The target is the YfhG lipoprotein from Alteromonadaceae.

Target sequence: MKKLHSIIVSGVLMLTGCEILAPKPIPVTEIKPPEKTQFCLFNADMAVEKNCELTYWLTYWVEHDELSWPKRKEMIAQLGNTSGELMKKVLLSQGKGTPYQNRLRAQGWADEILPTLTEQMKQLLFVLVYKPSQELLEFESALTILTRINTNQSKELDIQQQRLFEQQQQIDQLLKIEASMMEKKEGINQ

Starting nanobody, numbered sequentially along its chain: EVQLLESGGGEVQPGGSLRLSCAASGFTFSRYNMHWYRQAPGKQREWVSTINSDGGTNYASSVKGRFTISRDNAKNTLYLQMSSLRAEDTAVYYCAKIDPDYEKDKFYFYWGQGTLVTVKP

The predicted pose of the binder on its target:
């Protein structure tokens, strides 16, 4: 019983081992050994938990991005104002359904922590948070302007339709007067 | 155009105090976060403190408890009150404004000329 389970696991590993015969990687002399590649969010003198564990922060973002805005709003309300907590508030504010004013507030939190971030993290935050937020702001501003134009045109159309209706009523009244006068003339001529 | 002009630097003994000022023009000062940075000889420029547009503040751990950032929006002026100064605080201090530059897809820094603070060893 126990030996059969070991054989099955070994068989699977042997199949994956055949893929290791792939072509030799690039020679070492052409590829520098990796230097310290640790990606940290905040500068070294910041006491932020998980500061150099980018995977933790990306997982935090992904796990909470699917939550509804009311739930994310509650989570934001429970966070304080340390640099790590402000970063969490920024990430919680990026999901679908976040109202415009709350996205603007989050941009303020991002601005506040910006000088405490490593240069790599500043670049990442620009691409992932600042640029999309700015594009959304520009889109919402254009939509507001177009809505106002559309509303004004609709009001002008209504005014014109009302004037046409009034003019038609005036014409109808004149036609009734004229017809009544024609009936009197026919009676006189007869 | 954005202009930032620092003043108030000088020589001081360890444990002493100085107050730096930064006169700002060319933008609506009250709407923007403002920052102090410093650069010691031979070192990279480093962040010191930030005051956001609604008055919230943050500090590098090396200066927290000793430095106080403030702003006067009526005078378009940023301040840094430095107390308990140490030799390692010797640096040129810069007032800064940081803006996103959406055409170049990066942040753009506006700096003043800097003001030198020397703390005698």
């Amino acid at each position: 019983m126990k030996k059969l389970h070991s054989i099955i696991v070994s068989g699977v590993l042997m199949l994956t081992g055949c893929e290791i015969l792939a072509p030799k990687p690039i020679p070492v002399t052409e590829i520098k050994p990796p230097e310290k590649t640790q990606f940290c969010l905040f500068n070294a003198d910041m006491a932020v938990e998980k500061n150099c564990e980018l995977t933790y922060w990306l997982t935090y973002w992904v796990e909470h991005d699917e939550l509804s805005w009311p739930k994310r709003k509650e989570m934001i309300a429970q966070l304080g104002n340390t640099s790590g907590e402000l970063m969490k508030k920024v990430l919680l504010s990026q999901g679908k359904g976040t109202p415009y004013q709350n996205r603007l507030r989050a941009q303020g939190w991002a601005d506040e922590i910006l000088p405490t971030l490593t240069e790599q993290m500043k670049q990442l935050l620009f691409v992932l948070v600042y640029k999309p937020s700015q594009e959304l702001l520009e889109f919402e501003s254009a939509l507001t302007i177009l809505t106002r134009i559309n509303t004004n045109q609709s009001k002008e159309l209504d005014i014109q339709q009302q004037r046409l209706f009034e003019q038609q009523q005036q014409i109808d009244q004149l036609l009734k007067i004229e017809a009544s006068m024609m009936e009197k003339k026919e009676g006189i001529n007869q | 155009e954005v202009q930032l002009l620092e003043s108030g630097g000088g020589e001081v003994q360890p444990g002493g105090s100085l107050r730096l000022s930064c006169a700002a023009s060319g933008f609506t000062f009250s709407r923007y976060n403002m920052h102090w940075y410093r650069q010691a000889p031979g070192k990279q420029r480093e962040w010191v403190s930030t005051i956001n547009s609604d008055g919230g503040t943050n500090y590098a751990s090396s200066v927290k408890g000793r430095f106080t950032i403030s702003r006067d929006n009526a005078k378009n002026t940023l301040y840094l009150q430095m107390s308990s100064l140490r030799a390692e605080d010797t640096a040129v201090y810069y007032c800064a404004k940081i803006d996103p530059d959406y055409e170049k897809d990066k942040f753009y820094f506006y700096w003043g000329q800097g003001t030198l603070v020397t703390v005698k060893p």

Every structure and outcome here is a computational prediction, assessed where the two proteins meet, and none is a measurement.

Q: Binder P100, in CDR3, rests against the target's F126 and Y130. What does the swap P100F do?

A: The variant ranks far lower than the starting design, which remains the baseline, meaning the best design so far. No reliable binding arrangement emerges. Proline is compact and restricts the backbone, so phenylalanine may both crowd the target's rings and loosen the loop.

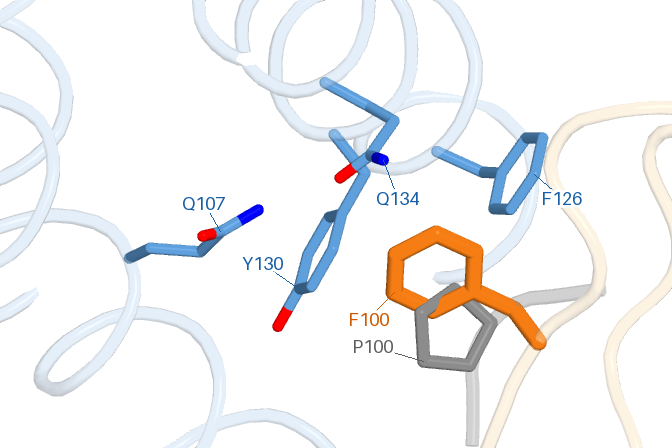
P100F laid onto the baseline's pose near target Q107, F126, Y130 and Q134, with the old side chain gray, the new one orange and target residues blue. Only one of the repeated predictions is pictured each time, with dashes for its possible hydrogen bonds; only those that persist from model to model count as bonds in the text.

Q: In CDR1, N33 grazes target G108, D111 and E112, while in CDR3, F107 nestles against target L114, K122, F126 and Y130. How does N33H/F107I fare?

A: It is predicted to bind much worse, and neither swap is kept. The nanobody cannot be placed with confidence. Branched isoleucine may cover the phenylalanine's site poorly, or histidine may fit badly at 33, but their effects cannot be separated.

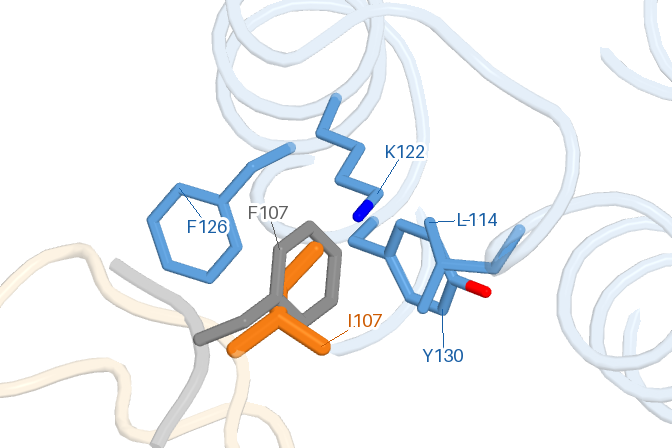
The F107I swap among target L114, K122, F126 and Y130.

Q: What if F107Q alone replaces the ring that meets target L114, K122, F126 and Y130?

A: The modelled interface deteriorates sharply, so F107 stays. Glutamine's contacts are uncertain, but its polar amide is probably a poor match for a surface made of leucine, aromatic rings and the hydrocarbon stretch of a lysine. Burying an amide is costly unless it finds hydrogen-bonding partners.

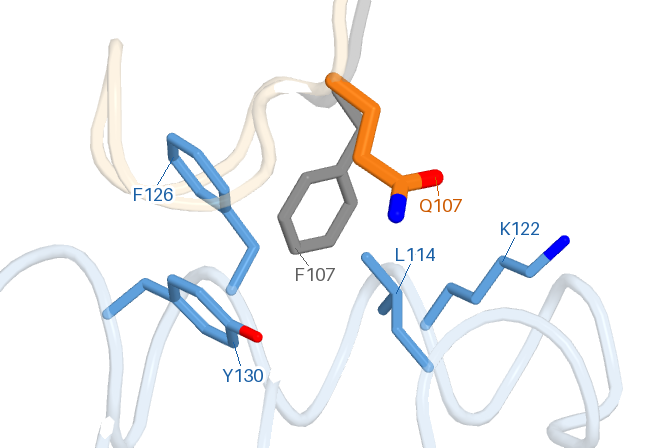
F107Q superimposed on the baseline's pose, with target L114, K122, F126 and Y130.

Q: F107L offers that same target patch a nonpolar side chain without a ring. How does it compare?

A: This variant ranks lower and is set aside, though the drop is smaller than with glutamine. It too lacks a dependable pose. The comparison suggests that hydrophobic character counts for something here, while leucine cannot supply the broad, flat face of a ring.

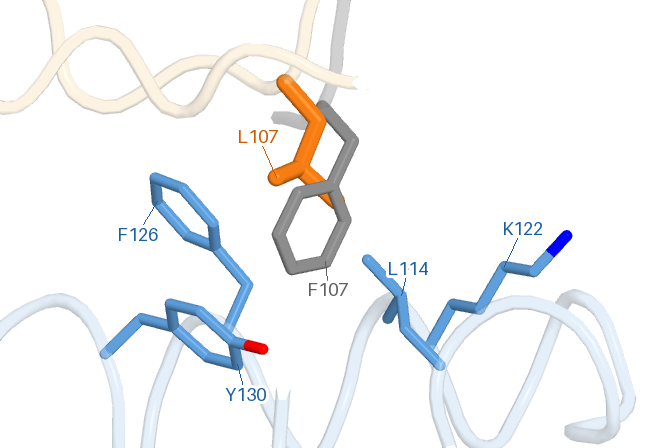
F107L placed on the baseline's pose beside target L114, K122, F126 and Y130.

Q: In CDR2, N52 hydrogen bonds to target E112, and T57 just brushes the same glutamate. What comes of N52K/T57R?

A: The modelled interface improves, and the pair enters the baseline. K52 lies against E112 and forms a salt bridge with it, while R57 has no lasting contact with the target. Elsewhere, binder F109 gains contact with target K122, and binder P100 loses its contact with target Y130. The new charge pairing is a plausible cause, although neither swap is tested alone.

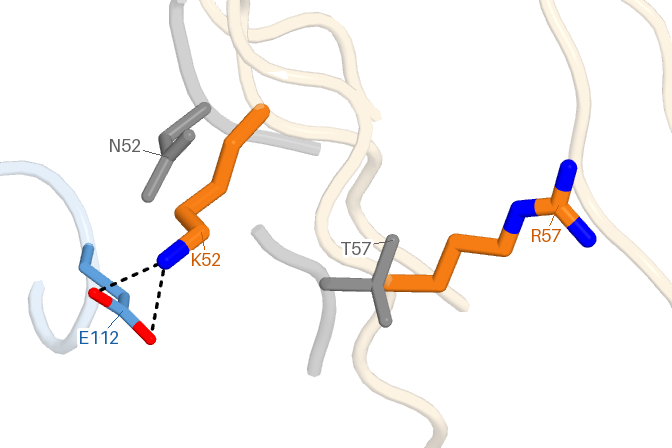
N52K/T57R shown with target E112.

Q: In this baseline, binder P100 leans on target F126. What is the effect of P100F in this setting?

A: The swap is again predicted to be very harmful, and proline is retained. As before, no trustworthy complex is found. Getting the same result with both versions of CDR2 points to a local need, perhaps for proline's small size or its hold on the shape of CDR3.

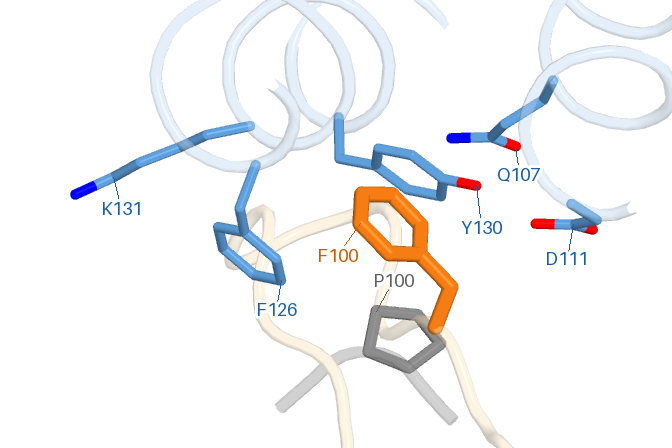
P100F overlaid on the baseline's pose, with target Q107, D111, F126, Y130 and K131.

Q: Next along CDR3, D101 makes only glancing contact with target F126. What happens with D101M?

A: The variant falls far lower in rank, leaving the baseline unchanged. Its position on the target is unresolved, and the aspartate's faint contact does not explain so large a loss. D101 might support the loop's conformation or favor exposure to water in a way methionine cannot.

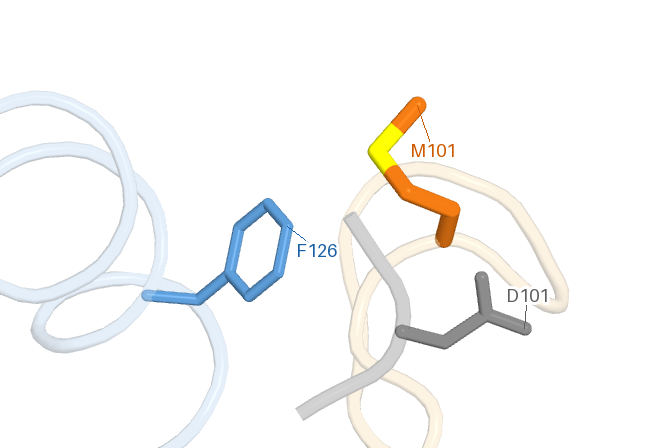
D101M next to target F126.

Q: Binder N33 lightly touches target D111 and E112. How does N33D, which changes charge at nearly constant size, turn out?

A: Predicted binding is much worse, so N33 remains. There is no convincing pose to inspect, but repulsion is a reasonable inference, since the swap puts a negative charge beside the target's acidic side chains. Charges can act on each other even where atoms hardly meet.

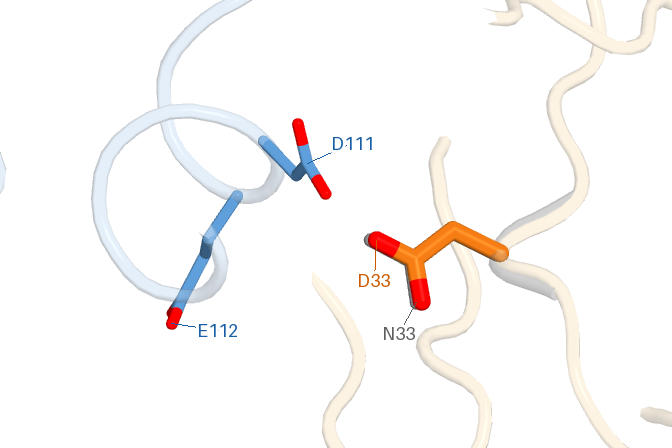
N33D set onto the baseline's pose near target D111 and E112.

Q: D105, in CDR3, sits against target F126 and K131 and makes a salt bridge with the lysine. What does D105F bring?

A: It brings a steep deterioration of the modelled interface and is dropped. Where the phenylalanine would settle is unclear. It cannot form the salt bridge, and any packing it might offer F126 apparently fails to make up for the lost charge or the extra bulk.

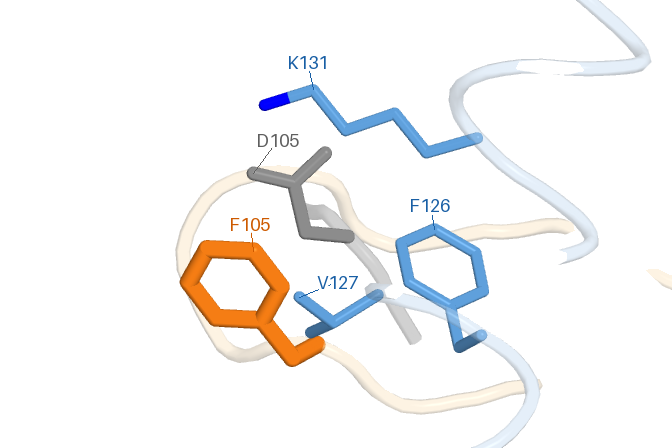
D105F with target F126, V127 and K131.

Q: Binder F107 still lies against target L114, K122, F126 and Y130. How does F107W change matters?

A: The variant is predicted to bind better and becomes the baseline. W107 keeps those contacts and adds a hydrogen bond to the backbone of K122. Tryptophan probably suits the site because it combines a wide aromatic face with a ring NH that can donate such a bond.

Other contacts shift too. Binder S61 gains a hydrogen bond to target D45, and the backbone of binder D105 gains one to target Q123. Target Y130 regains contact with binder P100 while losing it with binder Y102.

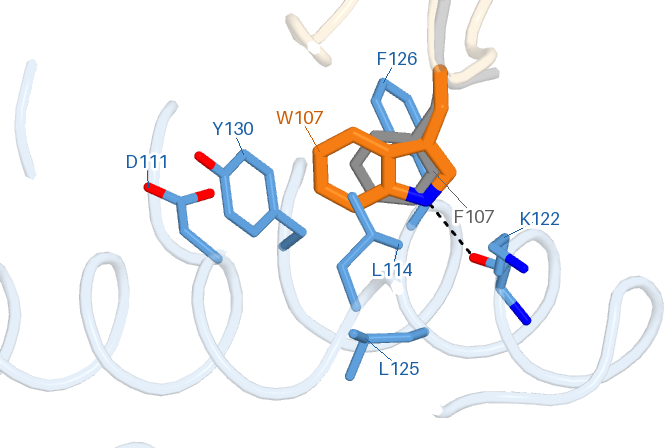
F107W surrounded by target D111, L114, K122, L125, F126 and Y130.

Q: The neighboring binder residue, K106, skims target Q123 and F126. Does K106R make a difference?

A: It ranks higher and is carried forward along with N52K/T57R and F107W. Arginine touches Q123 and F126 just as lightly, so the contacts do not account for the gain. Its flat guanidinium group keeps the positive charge and may subtly influence how the loop sits.

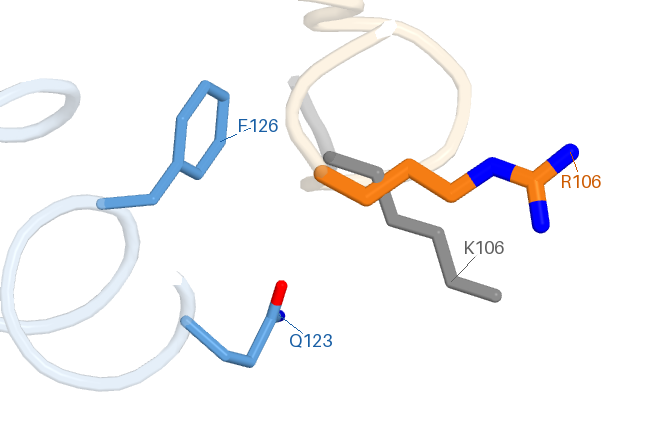
K106R alongside target Q123 and F126.

Q: Binder W107 covers target L114, K122, F126 and Y130 and bonds to the K122 backbone. What is predicted for W107M?

A: The swap is predicted to be strongly harmful, and tryptophan stays. No well-defined complex results. Methionine is hydrophobic but slender and flexible, so it probably replaces neither the rigid ring surface nor the hydrogen bond.

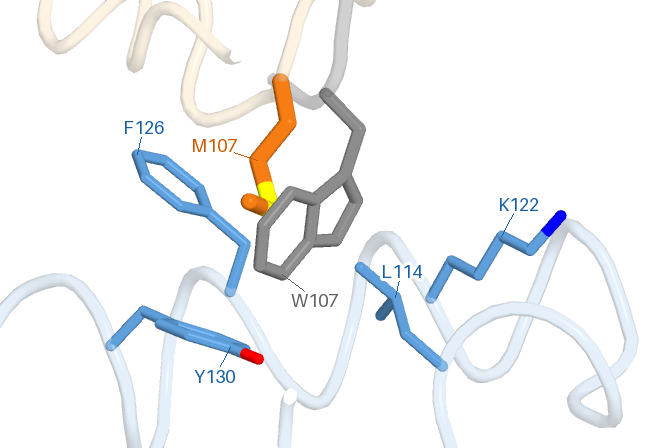
W107M amid target L114, K122, F126 and Y130.

Q: Binder R106 has only marginal contact with target Q123 and F126. Where does R106W rank?

A: It ranks far lower, so the baseline keeps its arginine. The binding geometry becomes uncertain, and the old contacts say little about why. A bulky ring here may disturb the stretch of loop that presents D105 and W107 to the target.

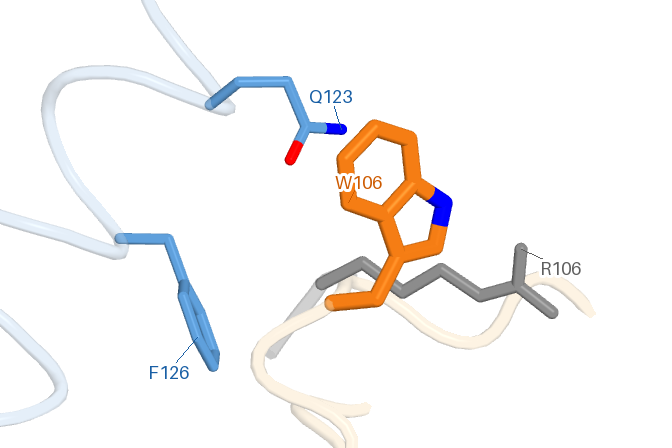
R106W near target Q123 and F126.

Q: Binder K52 forms a salt bridge with target E112, while binder R106 brushes target Q123 and F126. What follows from K52N/R106Y?

A: The modelled interface deteriorates greatly, and both swaps are discarded. The variant has no credible placement on the target. Asparagine gives up the charge pairing at 52, and tyrosine puts another aromatic ring at 106. Either change, or both, could be responsible.

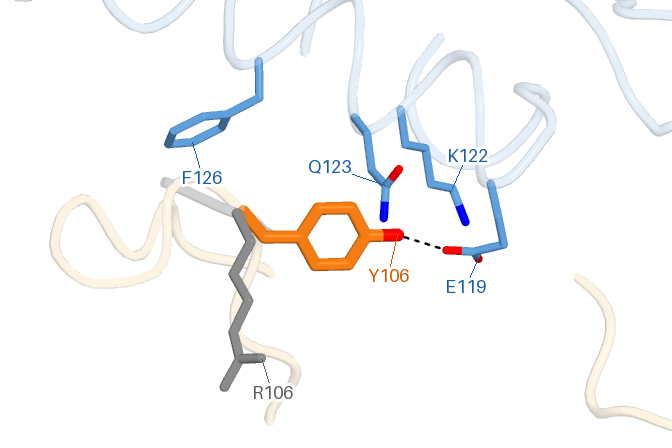
The R106Y swap with target E119, K122, Q123 and F126.

Q: R106E/W107F alters both the binder residue that skims target Q123 and F126 and the one that lies on target L114, K122, F126 and Y130 and bonds to the K122 backbone. How does it do?

A: It is predicted to bind worse, and the baseline holds. E106 grazes only F126, while F107 keeps the packing partners without the hydrogen bond. Binder D105 gains packing against F126 but loses its backbone bond to Q123, and binder I98 parts from L114. These losses may explain the drop, though this variant alone cannot apportion it between the swaps.

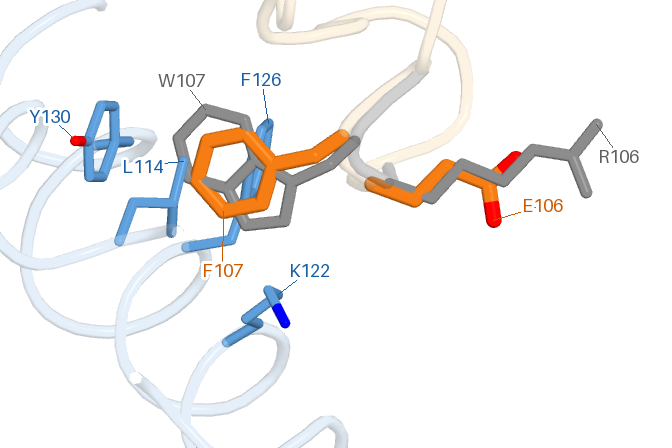
R106E/W107F with the old binder laid onto the new pose, showing target L114, K122, F126 and Y130.

Q: With R106 left in place, what does W107F do at the target's L114, K122, F126 and Y130, where tryptophan also bonds to the backbone?

A: This variant also ranks lower and is not adopted. Phenylalanine meets the same residues but lacks the bond to K122. Binder D105 again trades its backbone bond to target Q123 for packing against F126, and binder P100 loses touch with Y130. Removing tryptophan is thus enough to cause a decline, probably through its hydrogen bond and larger ring, while the effect of R106E remains unclear.

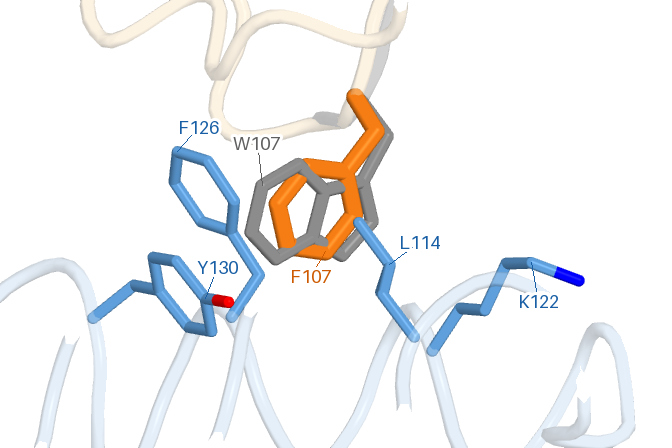
W107F against target L114, K122, F126 and Y130.

Q: W107E puts a carboxylate where the binder's tryptophan meets target L114, K122, F126 and Y130. What is the result?

A: Much worse binding is predicted, and W107 is retained. No stable picture of the complex emerges. Although glutamate could in principle pair with K122, the site appears to call for nonpolar coverage and a donor for the backbone, and a carboxylate provides neither.

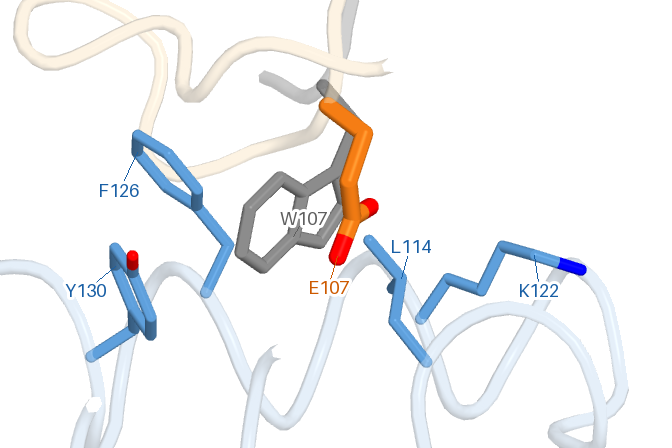
W107E laid over the baseline's pose, with target L114, K122, F126 and Y130.

Q: Which design ranks highest overall?

A: The one carrying N52K/T57R/K106R/F107W. It ranks far higher than the starting design, and its interface is predicted with moderate confidence.

Its sequence: EVQLLESGGGEVQPGGSLRLSCAASGFTFSRYNMHWYRQAPGKQREWVSTIKSDGGRNYASSVKGRFTISRDNAKNTLYLQMSSLRAEDTAVYYCAKIDPDYEKDRWYFYWGQGTLVTVKP

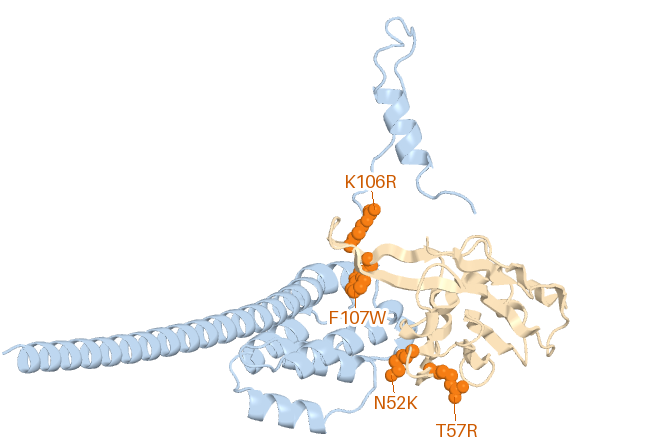
The whole final complex, with the target pale blue, the binder pale orange and the side chains changed by N52K/T57R/K106R/F107W as orange spheres.

Q: What does this target want from a binder?

A: The predictions favor a large aromatic residue at binder position 107, lying on target L114, K122, F126 and Y130. Tryptophan, which also bonds to the target backbone, leads phenylalanine, and leucine, methionine, glutamine and glutamate all fare poorly. Nearby in CDR3, they favor proline at 100 against the target's rings and aspartate at 105 paired with target K131. Aspartate at 101 and arginine at 106 are preferred despite scant contact.

Opposite the target's acidic D111 and E112, the favored design has neutral N33 and positive K52, although lysine's apparent benefit is seen only together with R57. Other modelled contacts are not probed by any swap: binder H35 and W47 on target P115, N58 bonding to target E112, S61 bonding to target D45, I98 on target L114, Y102 on target F126, K131 and Q134, and F109 on target K122.

The predictions argue against a negative charge at 33 and against adding hydrophobic bulk indiscriminately to CDR3. Phenylalanine at 100 or 105, methionine at 101 and tryptophan at 106 all rank far lower. Among the positions tried, a larger ring is favored only at 107.